Scientist: Which surface of the target does this nanobody cover? The target is an RBD-like domain-containing protein from Actinomycetes.

Its sequence is: MDNVNEHAGEESTSLAATVEQIRKANYPDLDQTLVAQILEIQRRFSEDRAEARKRTEQLINQWVAADMKDRG

The starting nanobody is: AVQLQASGGGFVQPGGSLRLSCAASGFTSIKKVMGWFRQAPGKEREFVSYIPLLSGITYYADSVKGRFTISRDNSKNTVYLQMNSLRAEDTATYYCAKLKYILLGEAEVEVDYWGQGTQVTVSS

Here is the predicted structure of the unmutated complex.
């Protein structure tokens, strides 16, 4: 359904909030902004699973490399 | 210490354009998320846009979609806000910020560090 935002309450908003609740409760060491970025990739490329996977893998790899550099 | 310097404000006629810059110092991580906010006199400070420096995946407040473009140059530790088709209601002090929370589809962001503001005045 392309019109998930027809009401004040939105399904994509509800999913993002639900995922954050799970992250906060069960995976607090997992960076919140990384998870949010992954969700946005999946949302924007929901009709192209190969591209969504490619961009998600690229983001994770870049994040791991940046994280290692930050730790020194 | 983290320092954020916003610049590029000024006076412009309705329909005009301005480009704001926010140079960051005191941190080098590209895992950061940077954003722009604005505050008009007598109003609450409101969200304008953010950009995660690593992914470049941008998000905009509805009031500026299609007119404003946020971008970054990680080699200069700088983010930009290109403001086109400016209107009187865009008149405000604009602030850049480093964010620590983003929740897509909701106006739920948390700011970690604020920069100093730069004034944008759109005279009708």
């Amino acid at each position: 359904m392309d019109n998930v935002n027809e009401h004040a309450g939105e399904e994509s908003t509800s999913l993002a909030a639900t995922v954050e609740q799970i992250r906060k409760a069960n995976y607090p060491d997992l960076d919140q902004t990384l998870v949010a970025q992954i969700l946005e990739i999946q949302r924007r490329f929901s009709e192209d699973r190969a591209e969504a996977r490619k961009r998600t893998e690229q983001l994770i790899n870049q994040w791991v490399a940046a994280d290692m550099k930050d730790r020194g | 210490a983290v320092q954020l310097q916003a610049s590029g404000g000024g006076f412009v006629q309705p329909g005009g354009s301005l480009r704001l810059s926010c140079a960051a110092s005191g941190f080098t991580s590209i895992k950061k998320v940077m954003g722009w906010f604005r505050q008009a006199p007598g109003k609450e400070r409101e969200f304008v846009s953010y950009i995660p420096l690593l992914s470049g995946i941008t998000y905009y407040a509805d009031s500026v979609k299609g007119r404003f473009t946020i971008s970054r140059d990680n080699s200069k530790n700088t983010v930009y806000l290109q403001m086109n088709s400016l209107r009187a209601e865009d008149t405000a002090t604009y602030y850049c910020a480093k964010l620590k929370y983003i929740l897509l589809g909701e106006a739920e962001v948390e700011v970690d560090y604020w920069g100093q503001g730069t004034q944008v005045t759109v005279s009708s």

Colleague: It covers a helical surface mixing small nonpolar side chains with glutamines and charged residues. All structures and binding changes here are computed, and none is confirmed by measurement. Numbering is sequential along each chain, with no antibody scheme.

The binder's CDR1 loop meets the target's acidic D67 and D70. CDR2 lies against target Q37 and W63, while CDR3 reaches target A16, Q32 and E40.

Scientist: If the binder variant P52→T/L54→I were built, would it beat the starting design?

Colleague: Most likely, yes. In CDR2, threonine keeps proline's contact with target Q37 and adds a hydrogen bond. Isoleucine stays against target Q62 and W63 but leaves L59. The new bond may help, though neither edit is tested alone. Both carry forward.

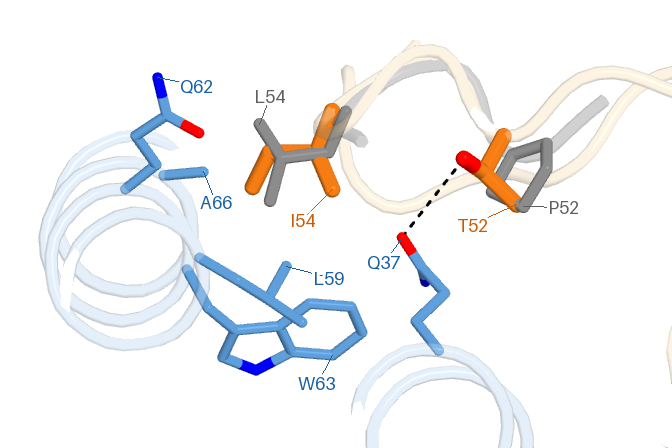
Binder edits P52→T/L54→I near target Q37, Q62 and W63, with old side chains gray, new ones orange and target residues blue. Throughout, dashed lines are the polar contacts of just the one model drawn; the text counts only contacts that most of the models share.

Scientist: Is T52→I/L104→F a gain or a loss for binding?

Colleague: A predicted loss. Isoleucine still touches target Q37 but has no hydroxyl to bond with it. In CDR3, phenylalanine keeps target E40 and trades A16 and L39 for A36. Either the missing bond or the bulky ring could be responsible.

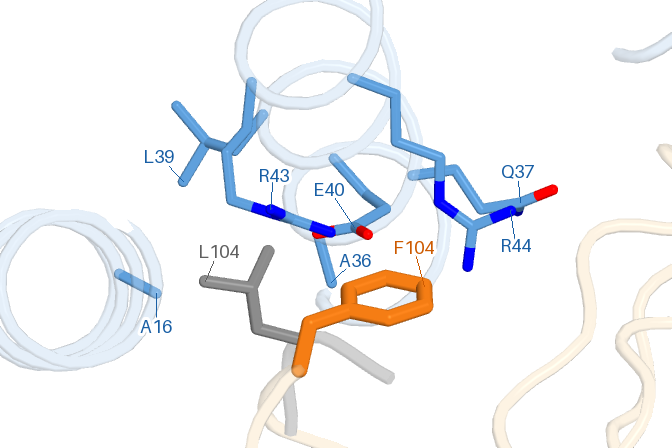
Binder edit L104→F beside target A16, A36, L39 and E40.

Scientist: How does K31→G/I57→P alter the interaction?

Colleague: It is predicted to be greatly diminished, and no reliable bound arrangement emerges. Glycine removes the lysine that forms salt bridges with target D67 and D70. Proline replaces a side chain lying against target Q37 and E40, and might also distort CDR2.

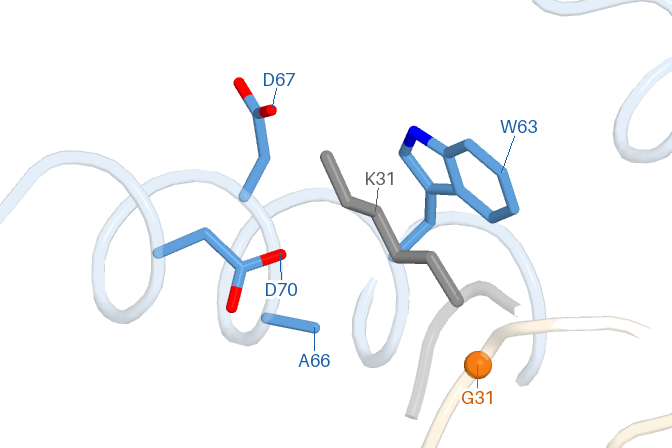
Binder edit K31→G, overlaid on the earlier design's pose, near target W63, D67 and D70.

Scientist: What is the expected affinity change for L104→A/G105→Y?

Colleague: An increase is expected. Alanine gives up leucine's contacts and touches target A36. Tyrosine reaches target A16 and R43, where glycine had no steady partner. Perhaps the smaller residue makes room for its larger neighbor. Both edits join the best design so far.

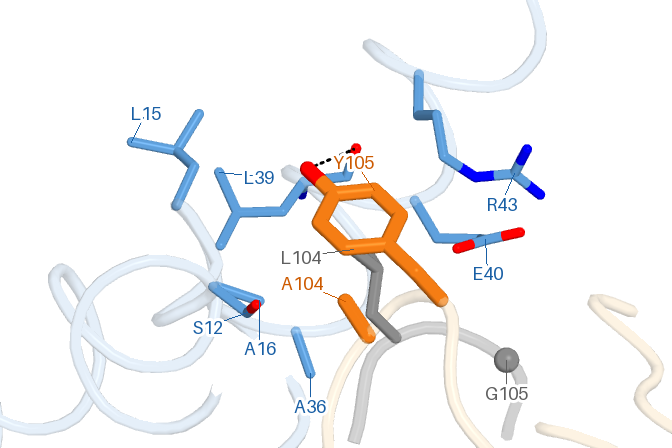
Binder edits L104→A/G105→Y among target A16, A36, E40 and R43.

Scientist: Would S29→G/A104→S bind better than the best design so far?

Colleague: Probably not; it is predicted to fall short. Glycine loses the CDR1 serine's hydrogen bond to target D70, while the new CDR3 serine gains one to target E40. The trade may be uneven, since a hydroxyl entering an interface must give up bonds to water.

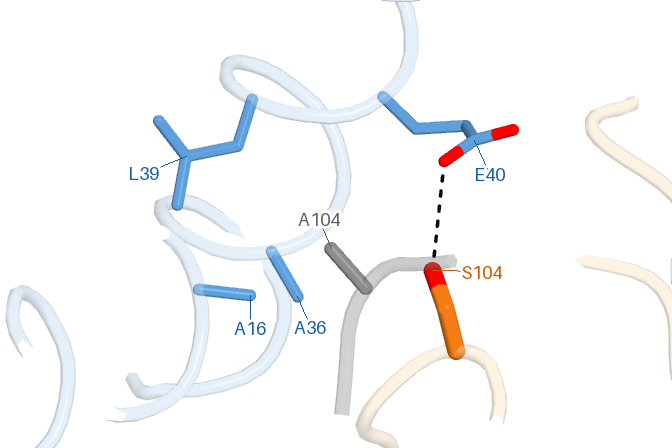
Binder edit A104→S beside target A36, L39 and E40.

Scientist: Do you see S55→F/Y105→Q as a gain or a loss?

Colleague: A large predicted loss, with the binder's placement left uncertain. Phenylalanine cannot supply serine's hydrogen bond to target Q37 and may crowd CDR2. Glutamine removes the ring that rests against target A16 and R43.

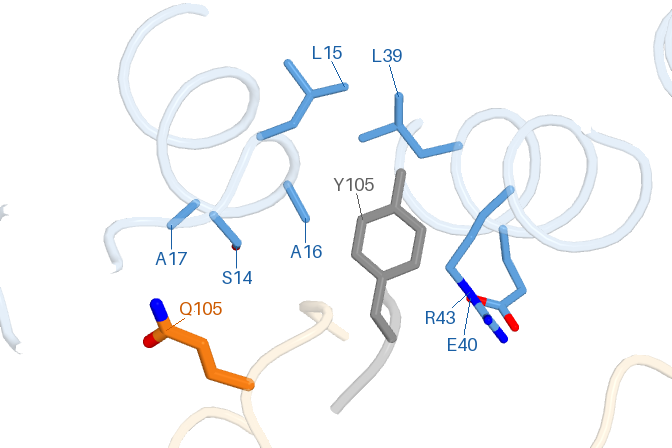
Binder edit Y105→Q, overlaid on the earlier design's pose, near target A16 and R43.

Scientist: What does I54→L/A104→L do to the interaction?

Colleague: It sharply weakens the modelled interaction. Both leucines keep the existing contacts, with binder L54 adding target L59 and binder L104 adding target E40. However, binder T58 loses its backbone hydrogen bond to target R44. The leucines may fit locally at the expense of the fit elsewhere.

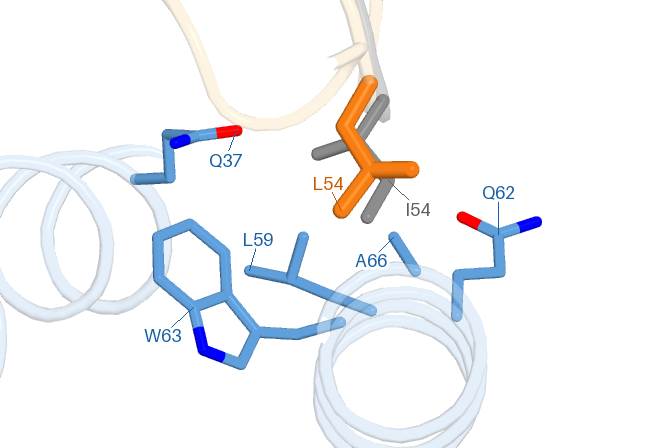
Binder edit I54→L against target L59, Q62 and W63.

Scientist: How should affinity change with Y105→G/E106→T?

Colleague: It is predicted to rise. Glycine gives up the ring's contacts but makes a backbone hydrogen bond to target E40. Threonine meets target T13, whereas glutamate had no steady contact, and binder A104 gains target L39. Removing a negative charge near an acidic surface may also help. Both edits carry forward.

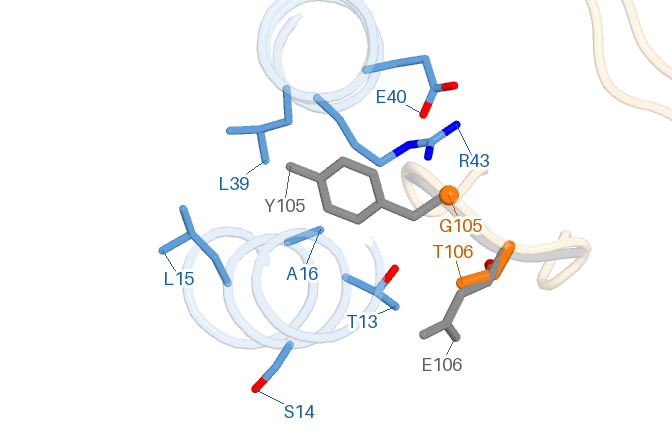
Binder edits Y105→G/E106→T near target T13, A16, E40 and R43.

Scientist: If K31→W/Y101→A were built, would it outdo the best design so far?

Colleague: Probably not; it is predicted to fall far short, without a dependable model of the complex. Tryptophan cannot replace lysine's salt bridges to target D67 and D70, and alanine removes the CDR3 ring lying against target E20 and Q32. Either loss could matter.

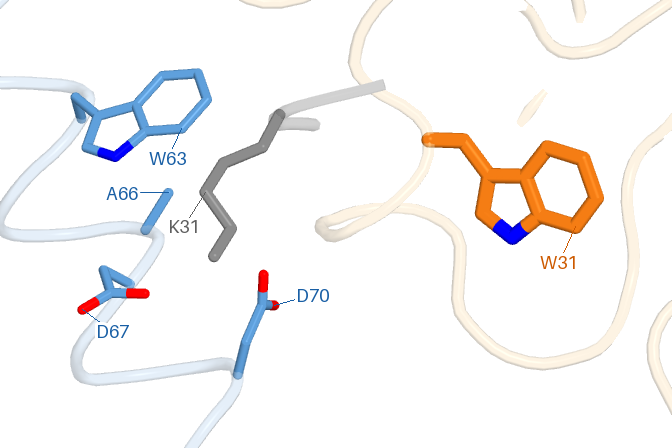
Binder edit K31→W, overlaid on the earlier design's pose, beside target W63, D67 and D70.

Scientist: Does binding gain or lose with V33→Y/T52→R?

Colleague: It loses heavily in the prediction, and where the binder sits is unclear. The binder's V33 touches target T33, and its T52 bonds to target Q37. Both replacements are much larger, so crowding is a plausible cause.

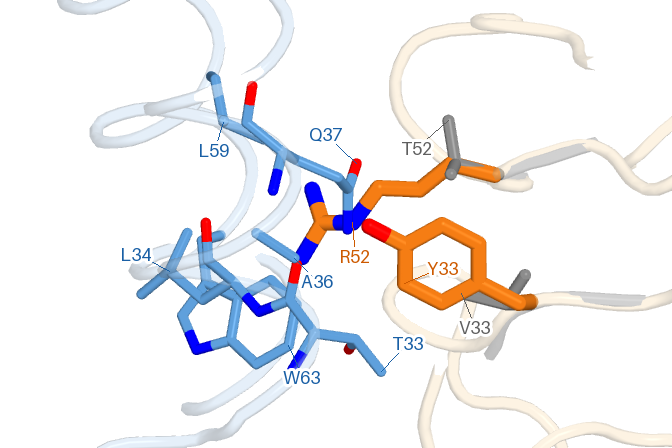
Binder edits V33→Y/T52→R, overlaid on the earlier design's pose, near target T33 and Q37.

Scientist: How is the interaction affected by I54→L/V109→L?

Colleague: It is predicted to weaken. Binder L54 touches target Q62 and W63 as isoleucine does, and binder position 109, previously without a steady partner, only grazes target V4. The binder shifts and its T52 loses the hydrogen bond to target Q37, which may explain more than the edited residues' own contacts.

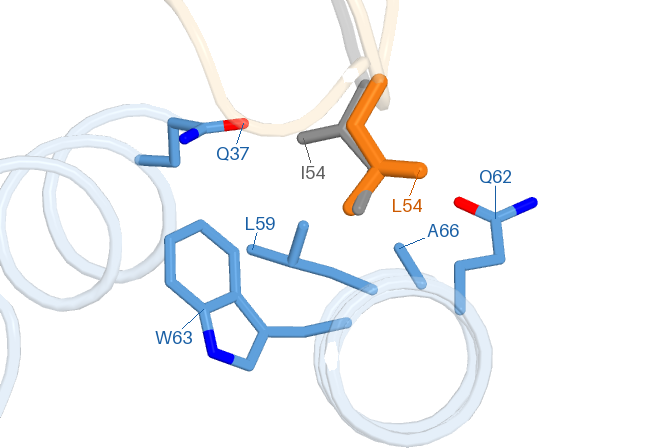
Binder edit I54→L with target Q37, Q62 and W63.

Scientist: What affinity change do you expect from K31→N/L103→P?

Colleague: I expect a large decrease. Asparagine retains only target W63, losing both salt bridges, and proline gives up leucine's contact with target A16. The binder shifts, and its Y101 leaves target E20. New contacts elsewhere apparently do not compensate.

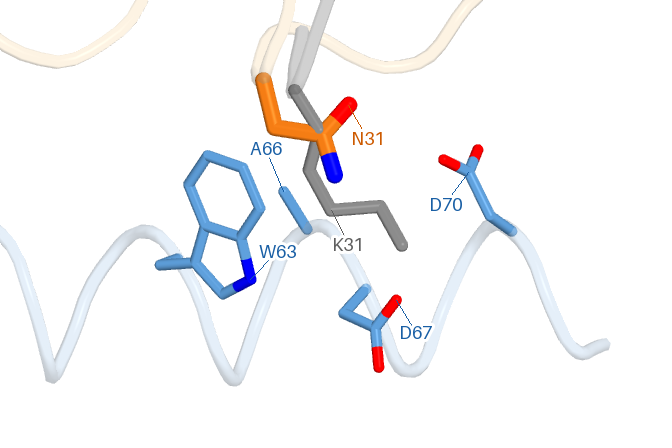
Binder edit K31→N near target W63, A66, D67 and D70.

Scientist: Would K31→L/V33→Y beat the best design so far?

Colleague: Probably not; predicted binding is far poorer, with no trustworthy placement. Leucine is nonpolar like lysine's stem but offers no charge to target D67 and D70. Tyrosine may be too large for valine's place against target T33.

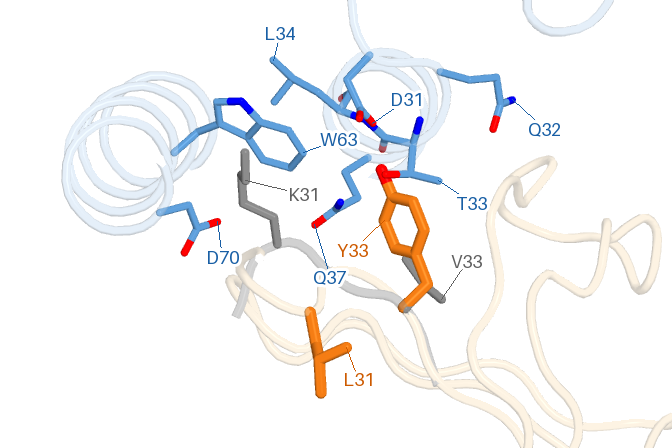
Binder edits K31→L/V33→Y, overlaid on the earlier design's pose, near target T33, W63 and D70.

Scientist: In your view, is T52→Q/G105→F a gain or a loss?

Colleague: A large computed loss. Phenylalanine keeps the backbone bond to target E40 and spreads over S12, A16, L39 and R43. But glutamine touches target Q37 without threonine's hydrogen bond, and binder S55 loses its bond to that residue too. Extra CDR3 contact seemingly cannot make up for the disturbance in CDR2.

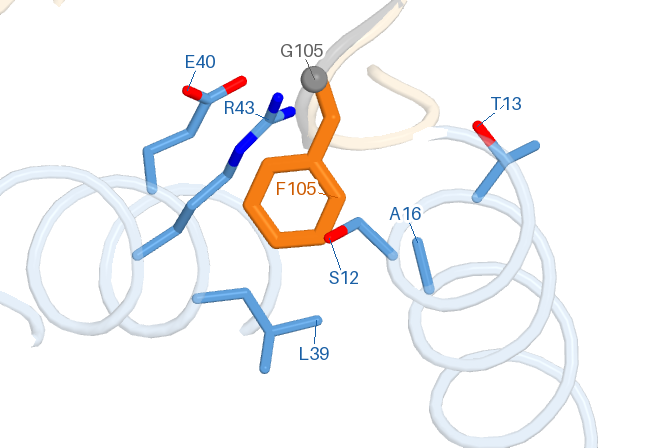
Binder edit G105→F among target S12, A16, L39, E40 and R43.

Scientist: How does Y101→W/G105→S change the interaction?

Colleague: The modelled interaction is diminished. Tryptophan keeps target E20 and Q32 and adds a hydrogen bond to E20. Serine keeps the backbone bond and adds hydrogen bonds to target E40 and R43, while binder A104 loses touch with E40. These contacts do not readily explain the result.

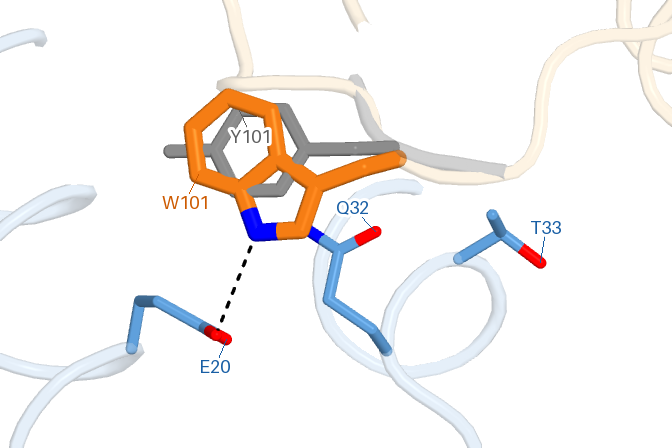
Binder edit Y101→W beside target E20, Q32 and T33.

Scientist: What should happen to affinity with Y101→E/T106→D?

Colleague: A steep drop is predicted. Glutamate still touches target Q32 but sits near target D31, where like charges probably repel. Aspartate loses threonine's contact with target T13, and binder I102 loses its backbone bond to target Q32.

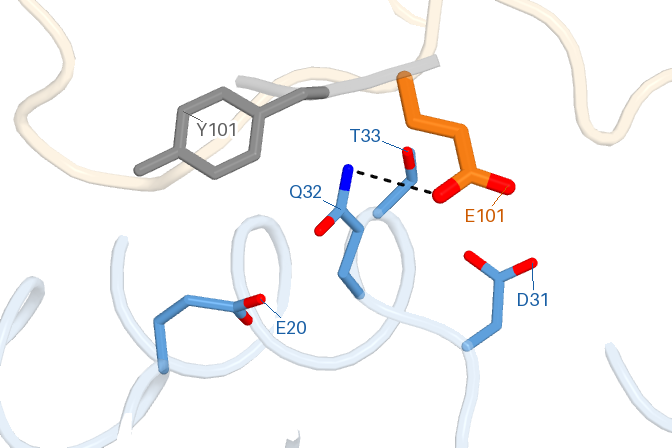
Binder edit Y101→E near target E20, D31 and Q32.

Scientist: Assuming T52→S/I54→W were built, would it bind better than the best design so far?

Colleague: Probably not; it is expected to fall far behind. Serine keeps the hydrogen bond to target Q37 but loses threonine's close packing. Tryptophan keeps target W63 and trades Q62 for L34, Q37 and L59. Binder F27 and K31 also stop nestling against target D70, so the bond alone seems insufficient when the surrounding fit changes.

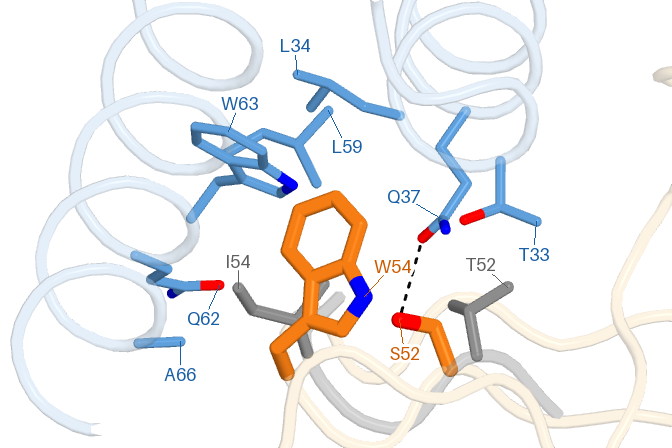
Binder edits T52→S/I54→W among target L34, Q37, L59 and W63.

Scientist: Would you call I54→V/I102→S a gain or a loss?

Colleague: A large predicted loss, with no convincing bound structure. Valine shortens the side chain meeting target Q62 and W63. Serine replaces an isoleucine that rests on target A36 and bonds through its backbone to target Q32. Both edits remove nonpolar surface, which may loosen the fit.

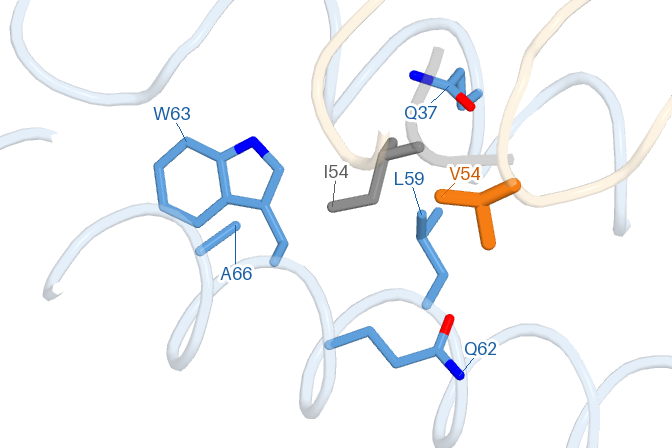
Binder edit I54→V, overlaid on the earlier design's pose, near target Q62 and W63.

Scientist: Which design comes out best overall?

Colleague: The one carrying P52→T/L54→I/L104→A/E106→T, with position 105 back at its starting glycine. It is predicted to bind far better than the start, and its interface is modelled with confidence.

Its sequence is: AVQLQASGGGFVQPGGSLRLSCAASGFTSIKKVMGWFRQAPGKEREFVSYITLISGITYYADSVKGRFTISRDNSKNTVYLQMNSLRAEDTATYYCAKLKYILAGTAEVEVDYWGQGTQVTVSS

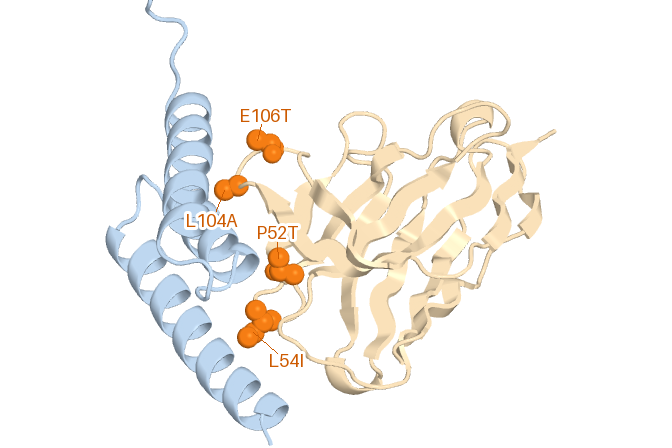
The whole final complex, with the target pale blue, the binder pale orange and side chains that differ from the start as orange spheres.

Scientist: So what does this target want from a binder?

Colleague: The edits come in pairs, so preferences at single positions are inferences. In CDR1, the predictions favor a positive K31 for target D67 and D70, a hydrogen bond from S29 to target D70, and a compact V33 against target T33.

In CDR2, they favor the small hydroxyl residues T52 and S55 bonding to target Q37, with isoleucine at 54 against target Q62 and W63.

In CDR3, they favor Y101 against target E20 and Q32, and nonpolar I102 and L103 against target A36 and A16. The small A104, G105 and T106 then lie along target L39, E40 and T13.

The predictions argue against removing the binder's charge at 31, adding bulk at 33, 52 or 55, or placing acids at 101 and 106. Extra contacts alone are a poor guide, as several variants gain them and still bind worse in the models.